The binder covers a surface of short strands, neighbouring loops and a small helix on its target, an iron-binding zinc finger CDGSH type domain-containing protein. Nonpolar side chains lie there among charged groups and exposed backbone.

Target sequence: MSDAKSCNSSQLEENTEKPKLCPTVAMYGPYSVENLEPGKIRKWCTCGLSKKQPWCDGTHKGTGFKSLKWKVPDKPQKLYSICGCKHTSSPPFCDGSHIELPSEFNARQKACQQMHSEGIKLCTGCGWVPQW

The binder is a helical miniprotein of 78 residues, starting from: GMEEVIREFMPISDEDARQFAEDFRFIMAYYRNQKNATQEEREEAARRFRRFDEFFFKYIGYDLEKRAEFIRKLKEAQ

A model of the two together, with the target as the first chain:
């Protein structure tokens, strides 16, 4: 019951590799962040669970996800679109993945065969989270 | 077209529907060539996306099925 790559994926690769983890979606859209301090290191939430989105608050612990460190440029943009859906191919920045993600994510969760109990933080196979 | 789809989902003026459609087209084109964007282009995309998201959030909200249907129809009308 732990196919972590996705609920629809089969393992065609070596059995010793760790499955790819599916994050949950914190928001189907970017967080608009202004006036970031130049040179400051930010930790972007990769799992989707943080209560301080878009930034890490430690809730990823125990999930297999690690936050992404990003150093704000010395001459930063005044406005950044920081990924909220956690499925960007250009982390930590929004790349539009959230736009079509609802249909893909819904289908993935419907196909998921893993047990979705209150006792887990996140199903890493499909991104499902218990309601809390 | 896109403006008709937008007005089907959102009770907004013709002008706002036109702006929303223009923002959507810009954003989609921007993402296709994001790697080559200048800082000015990235900031413009961020501003257009903030505006786009405010309409999207206000009128479509958190309903994932409605979001998926709206986006599908927009792309078909594009």
């Amino acid at each position: 019951m732990s196919d972590a790559k996705s609920c629809n994926s089969s393992q065609l690769e070596e059995n010793t590799e760790k499955p790819k983890l599916c994050p949950t979606v914190a928001m189907y859209g970017p967080y608009s962040v202004e006036n970031l301090e130049p040179g400051k290191i930010r930790k972007w939430c990769t799992c989707g669970l943080s209560k301080k989105q878009p930034w890490c608050d430690g809730t990823h612990k125990g999930t297999g996800f690690k936050s992404l460190k990003w150093k704000v440029p010395d001459k930063p943009q005044k406005l950044y679109s920081i990924c909220g859906c956690k499925h960007t191919s250009s982390p930590p920045f929004c790349d539009g993945s959230h736009i079509e993600l609802p249909s893909e994510f819904n289908a993935r969760q419907k196909a998921c065969q893993q047990m979705h109990s209150e006792g887990i933080k996140l199903c890493t196979g499909c991104g499902w989270v218990p309601q809390w | 077209g896109m403006e008709e789809v937008i007005r089907e989902f959102m009770p907004i003026s013709d002008e706002d529907a036109r702006q929303f459609a223009e923002d959507f087209r810009f954003i989609m084109a921007y993402y296709r060539n994001q790697k080559n964007a200048t800082q000015e282009e990235r900031e413009e995309a961020a501003r257009r996306f903030r505006r786009f998201d405010e309409f999207f959030f206000k009128y479509i909200g958190y309903d994932l099925e409605k979001r998926a249907e709206f986006i599908r129809k927009l792309k078909e009308a594009q």

Every structure and effect described here comes from comparing computed models, and none is measured. Each design makes one substitution in the parent sequence, meaning the best binder sequence up to that point.

What follows from F20→M in the binder's second helix, where the phenylalanine has no lasting contact with the target?

Prediction: The substitution is expected to enhance affinity and is carried forward. Methionine makes no lasting contact either, but binder M28 now meets target I99, while binder I71 and K75 lose their packing against target I99 and E100. The benefit may be indirect, through how the helices settle.

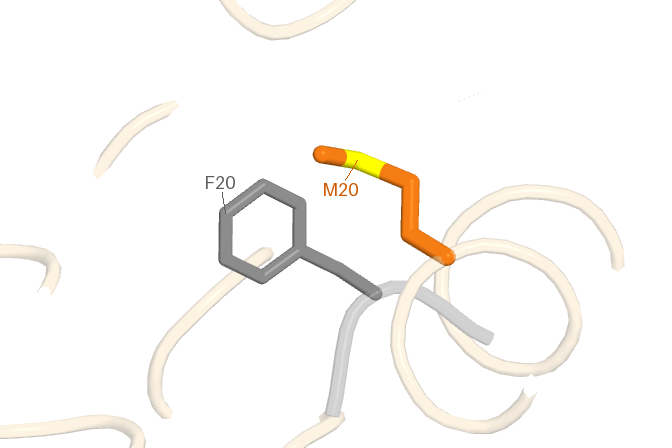
F20→M, with the old side chain gray and the new one orange; target residues, blue in other close-ups, are too distant to appear. These views use one predicted model apiece and draw its polar contacts as dashes; only those that persist from model to model count as bonds in the text.

Binder loop residue Q34 hydrogen-bonds to the backbone of target C94 and rests against D95. What does Q34→R do?

Prediction: Enhanced affinity is expected, and R34 joins the parent sequence. Arginine stays against target D95 and hydrogen-bonds to S90 instead, perhaps fitting this loop better. Elsewhere, binder F57 gains contact with target M27, and binder R67 with target P102.

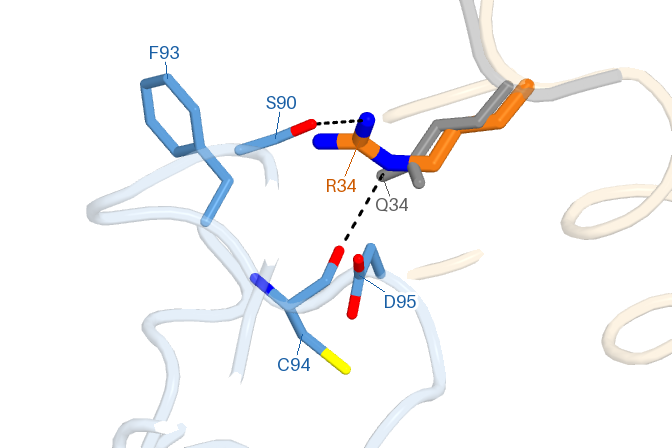
Q34→R beside target S90, C94 and D95.

In the binder's fourth helix, L64 lies against target Y28 and P102. How does L64→E fare?

Prediction: This design is expected to reduce affinity sharply. Glutamate only grazes target N106, the binder shifts, and its Y31 leaves target C94, D95 and I99. A carboxylate probably suits the two rings poorly, since they cannot replace the water it would shed.

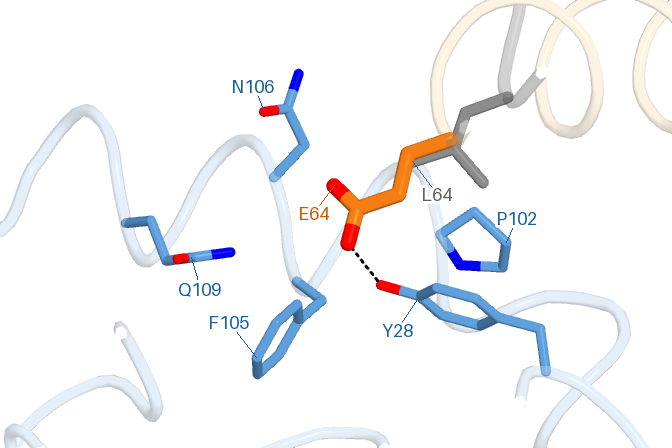
L64→E near target Y28, P102 and N106.

R50, in the binder's third helix, forms a salt bridge with target E34 and touches S32 and L79. What comes of R50→S?

Prediction: A large reduction in affinity is expected, and the binder can no longer be placed reliably. Serine is short and uncharged, so it presumably neither reaches across these strands nor pairs with the glutamate.

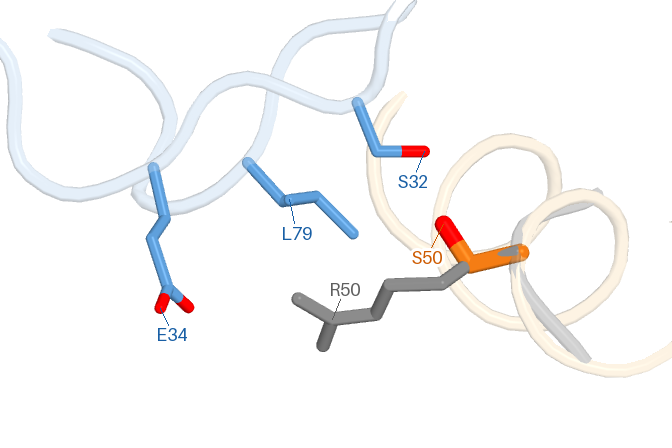
R50→S overlaid on the parent's pose, with target S32, E34 and L79.

One turn away, binder A46 also touches target L79. What about A46→R?

Prediction: Arginine is expected to reduce affinity greatly, and no dependable bound arrangement emerges. The helix likely passes so close to the target strand that a methyl group fits where a long, charged side chain cannot.

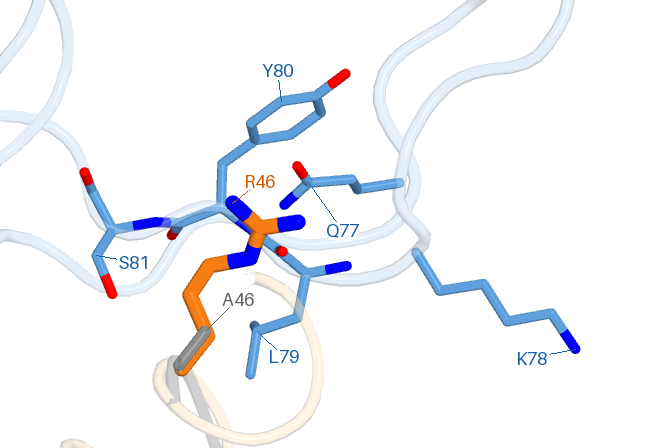
A46→R overlaid on the parent's pose, with target Q77 through S81.

Binder Y62 sits in a loop and leans on target M27. Does Y62→H matter?

Prediction: Expected affinity is about the same, and the parent sequence keeps tyrosine. Histidine makes no persistent target contact, and binder R67 leaves target P102, suggesting that these two contacts contribute little.

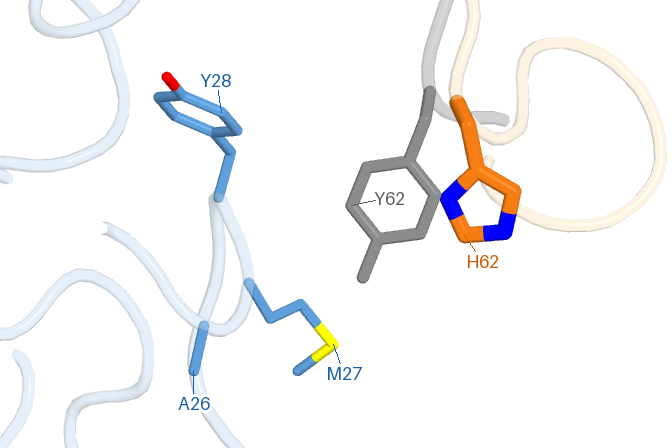
Y62→H near target A26, M27 and Y28.

Binder R34 hydrogen-bonds to target S90 and lies against D95. What happens with R34→K, which keeps the positive charge?

Prediction: Lysine is expected to reduce affinity. It retains the contact with target D95 but loses the bond to S90. Charge alone apparently cannot reproduce the fit of arginine's broad, flat end.

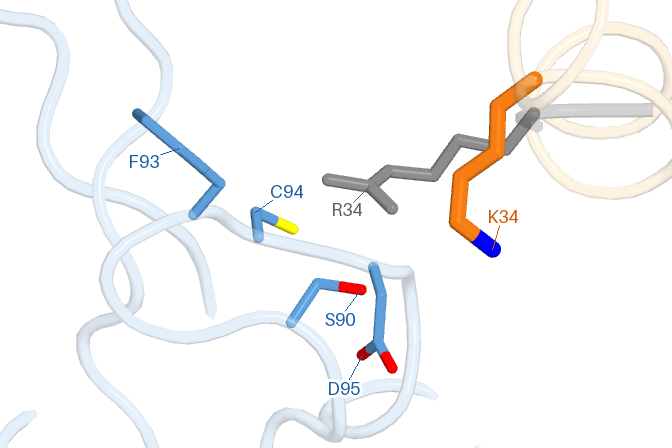
R34→K beside target S90, C94 and D95.

E43, in the binder's third helix, touches target Q77 and hydrogen-bonds to the backbone of K78. Where does E43→V lead?

Prediction: Affinity is expected to fall steeply. Valine still touches target Q77, but its side chain cannot accept a hydrogen bond, which probably removes an anchor. Binder R67 also loses its bond to the backbone of target H98.

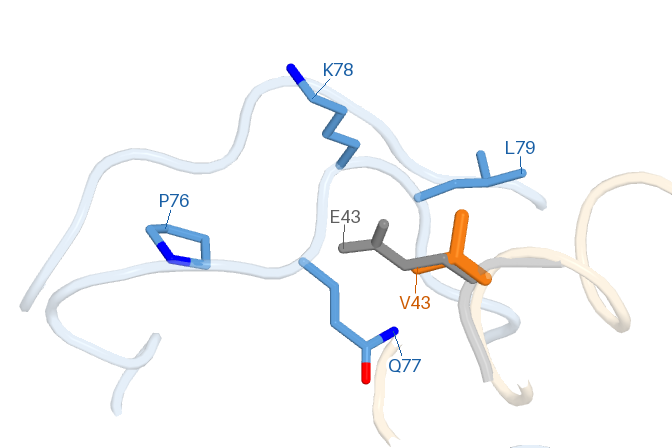
E43→V alongside target Q77, K78 and L79.

From the binder's second helix, Y31 spreads over target C94, D95, G96 and I99. What is the effect of Y31→N?

Prediction: Greatly reduced affinity is expected. Asparagine contacts only target D95, hydrogen-bonding to its backbone, and contacts rearrange elsewhere. One new bond seems a poor exchange for the broad cover of an aromatic ring.

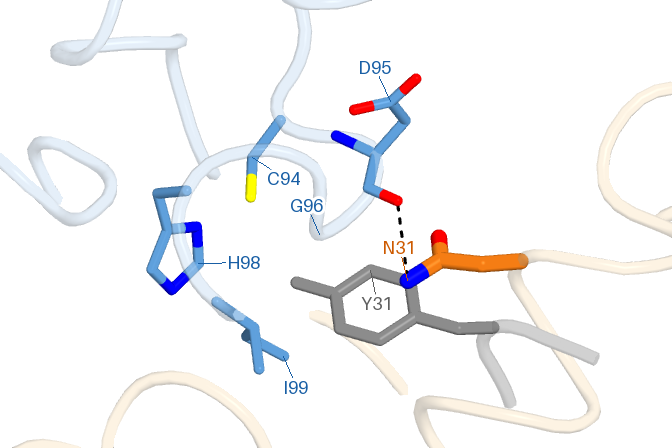
Y31→N with target C94, D95, G96 and I99.

Suppose binder R34, which meets target S90 and D95, has its charge reversed. How does R34→D compare?

Prediction: The substitution is expected to reduce affinity strongly. Aspartate still hydrogen-bonds to target S90 but leaves D95, and binder R47 loses contact with target L79. Repulsion between the two aspartates is a plausible cause.

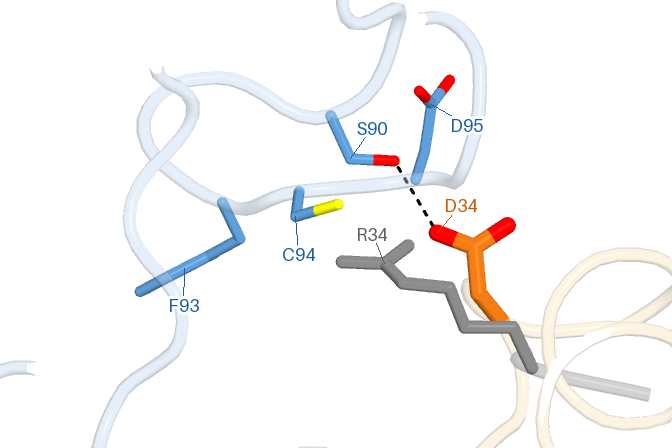
R34→D beside target S90, C94 and D95.

And if the same arginine, with its bond to target S90 and contact with D95, gives way to an uncharged chain in R34→M?

Prediction: Little change in affinity is expected, so R34 stays. Methionine lies against target C94 and D95 without the hydrogen bond. Added packing may compensate, implying that neither that bond nor a positive charge is essential.

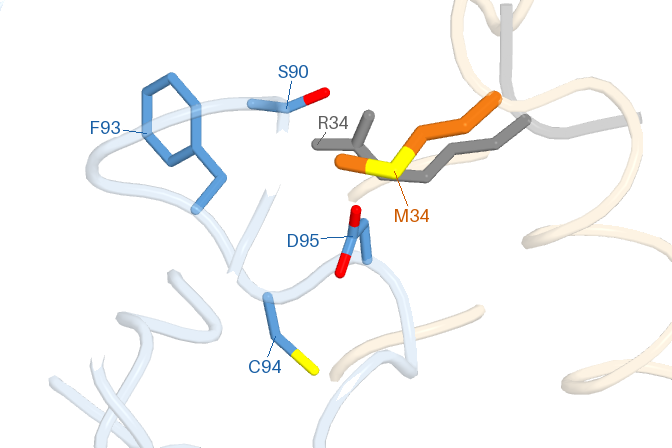
R34→M near target S90, C94 and D95.

Binder F57, in the third helix, touches target M27. What does a larger ring bring in F57→W?

Prediction: Affinity is expected to hold roughly steady, and F57 remains. Tryptophan touches the same methionine and nothing more, so its extra surface apparently goes unused.

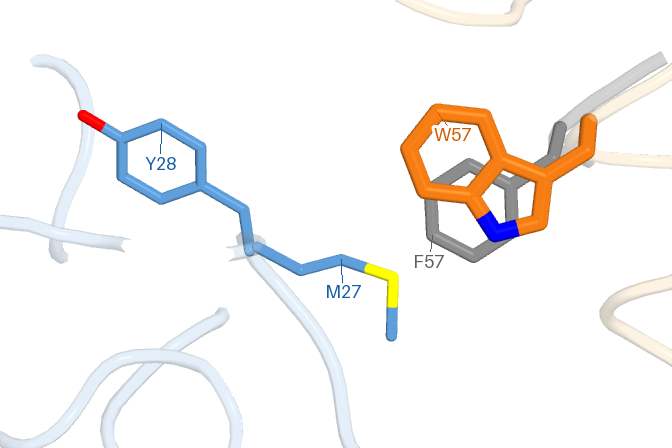
F57→W next to target M27 and Y28.

On that helix, binder R47 rests against target L79. How does R47→K turn out?

Prediction: A large drop in affinity is expected. Lysine scarcely reaches target L79, and binder R34, E43 and R67 each lose a hydrogen bond, although R34 gains a salt bridge to target D95. Arginine's packing may help seat the whole binder, which would explain such scattered effects.

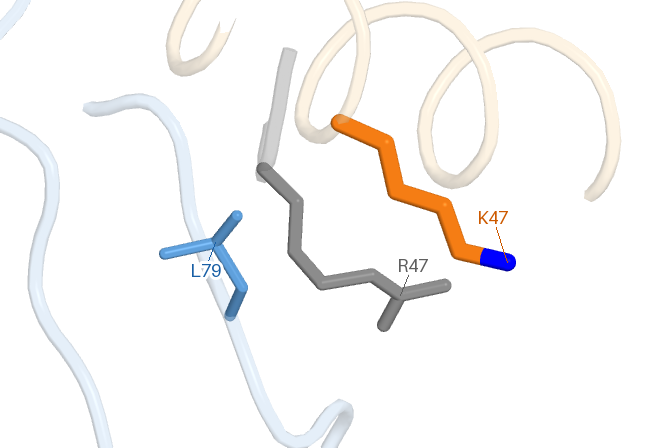
R47→K beside target L79.

Binder F49, also in the third helix, contacts target P30 and H98. What results from F49→Q?

Prediction: This substitution is expected to enhance affinity, and it enters the parent sequence. Glutamine keeps only the contact with target P30, and binder F57 leaves target M27. The contacts do not explain the gain, though a smaller, polar side chain may be easier to accommodate here.

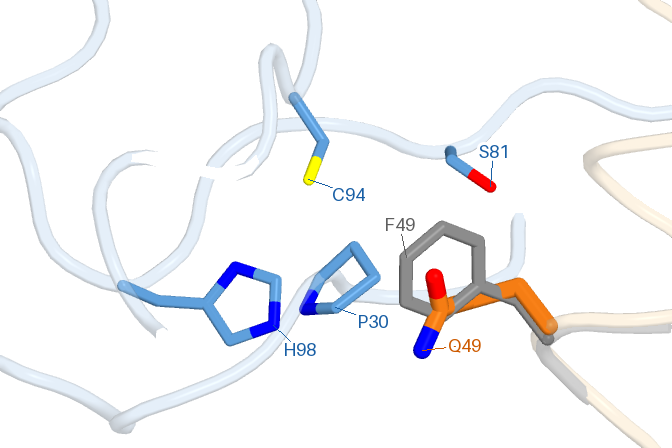
F49→Q among target P30, S81, C94 and H98.

Early in the third helix, binder Q39 hydrogen-bonds to the backbone of target P76 and touches Q77. What does Q39→I change?

Prediction: Expected affinity hardly moves, and Q39 is retained. Isoleucine only brushes target Q77, the backbone bond disappears, and binder R42 loses its hydrogen bond to Q77. These bonds may be worth little because water can replace them.

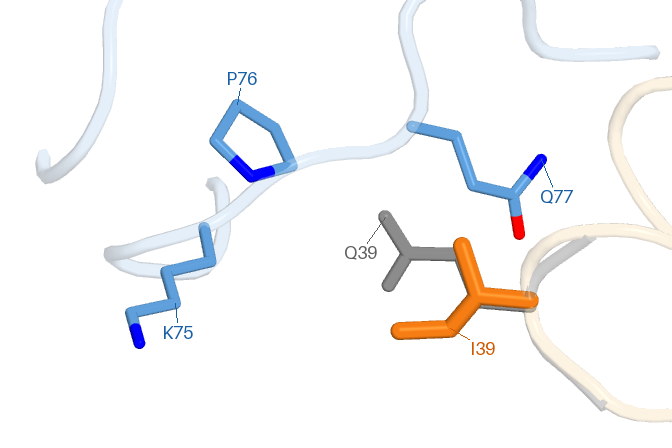
Q39→I near target K75, P76 and Q77.

In this parent sequence, binder R34 still engages target S90 and D95. What happens with R34→E?

Prediction: Glutamate is expected to reduce affinity severely, leaving the binder's placement uncertain. Together with the aspartate design, this suggests that negative charge is unwelcome near target D95 at either side-chain length.

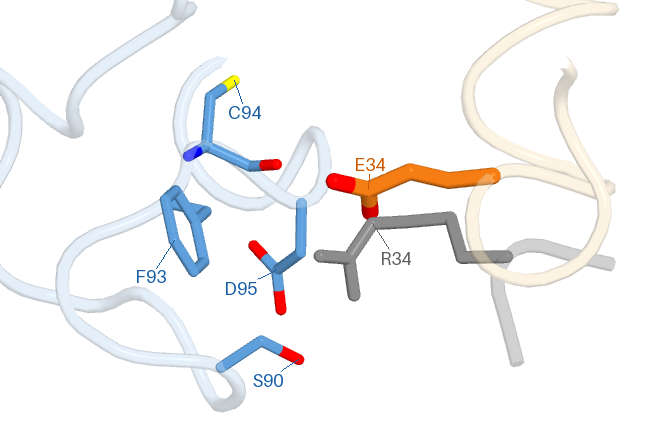
R34→E with target S90, C94 and D95.

Binder Y31 covers target C94, D95, G96 and I99. What follows when Y31→F removes its hydroxyl?

Prediction: No appreciable change in affinity is expected, and tyrosine stays. Phenylalanine preserves the same contacts, so the ring probably does the work that asparagine cannot.

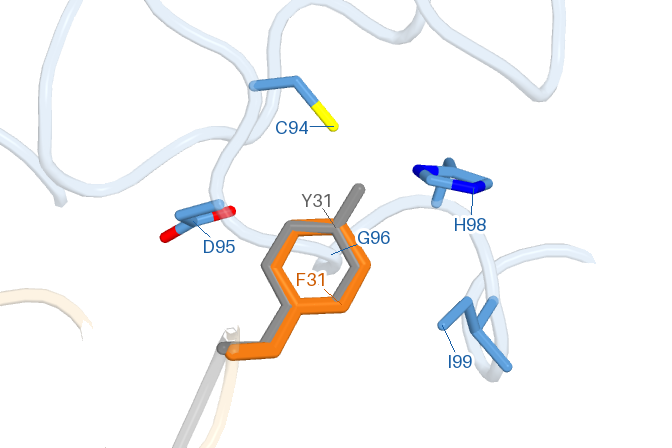
Y31→F with target C94, D95, G96 and I99.

R67, in the binder's fourth helix, hydrogen-bonds to the backbones of target Y28 and H98 and touches P102. How does R67→W fare?

Prediction: Reduced affinity is expected. Tryptophan lies against target Y28 and P102 and bonds to the backbone of I99, while binder Y62 replaces L64 against target Y28. With a single donor group, the ring likely cannot bridge two stretches of backbone as arginine does.

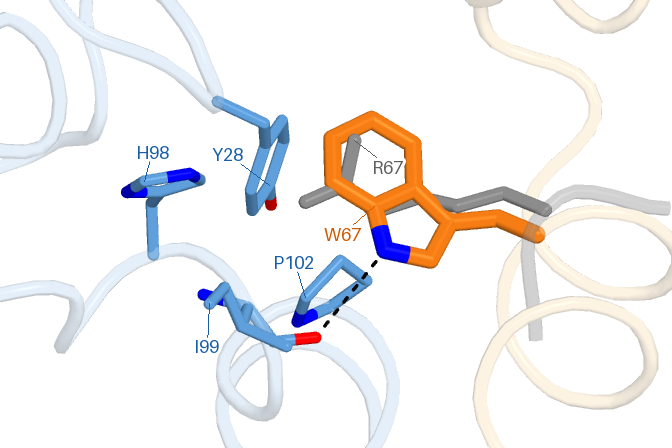
R67→W among target Y28, H98, I99 and P102.

Binder R50 pairs with target E34 and lies across S32 and L79. What does R50→K do?

Prediction: Affinity is expected to remain much the same, so R50 is kept. Lysine preserves the salt bridge and both packing contacts. Set beside the serine design, this suggests that length and positive charge are what count here.

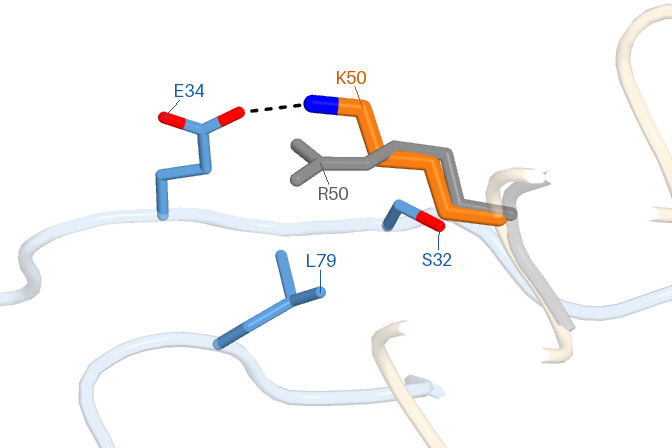
R50→K beside target S32, E34 and L79.

The best design of the series carries F20→M, Q34→R and F49→Q, which together are expected to enhance affinity greatly over the starting sequence.

Its sequence is: GMEEVIREFMPISDEDARQMAEDFRFIMAYYRNRKNATQEEREEAARRQRRFDEFFFKYIGYDLEKRAEFIRKLKEAQ

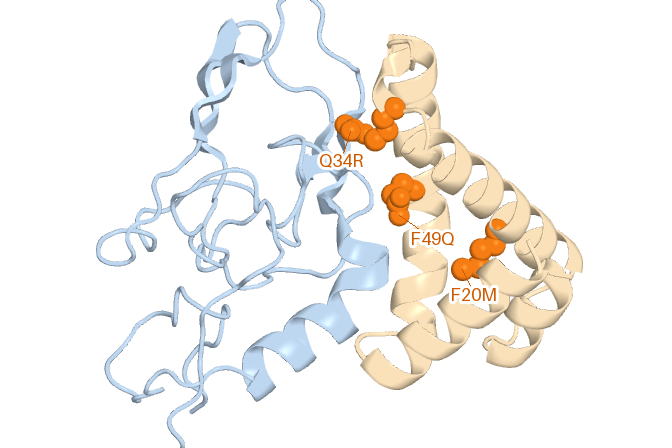
The whole final complex, with the target pale blue, the binder pale orange and side chains that differ from the start as orange spheres.

The predictions favor a binder that holds the target's strands with its third helix. That calls for a hydrogen-bond acceptor at binder position 43 for the backbone of target K78, a small residue at 46 and arginine at 47 against target L79, and arginine or lysine at 50 opposite target E34. Glutamine is preferred to phenylalanine at binder position 49, as is methionine at 20, away from the interface.

Over the target's loops and helix, the models favor an aromatic ring at binder position 31, arginine or methionine at 34, a nonpolar side chain such as leucine at 64, and arginine at 67 to bridge backbone groups. Binder positions 39, 57 and 62 tolerate the substitutions tried. The changes to avoid, by these predictions, are negative charge at 34 or 64, lysine at 34 or 47, bulk at 46, tryptophan at 67, and short side chains that give up the contacts at 31, 43 or 50.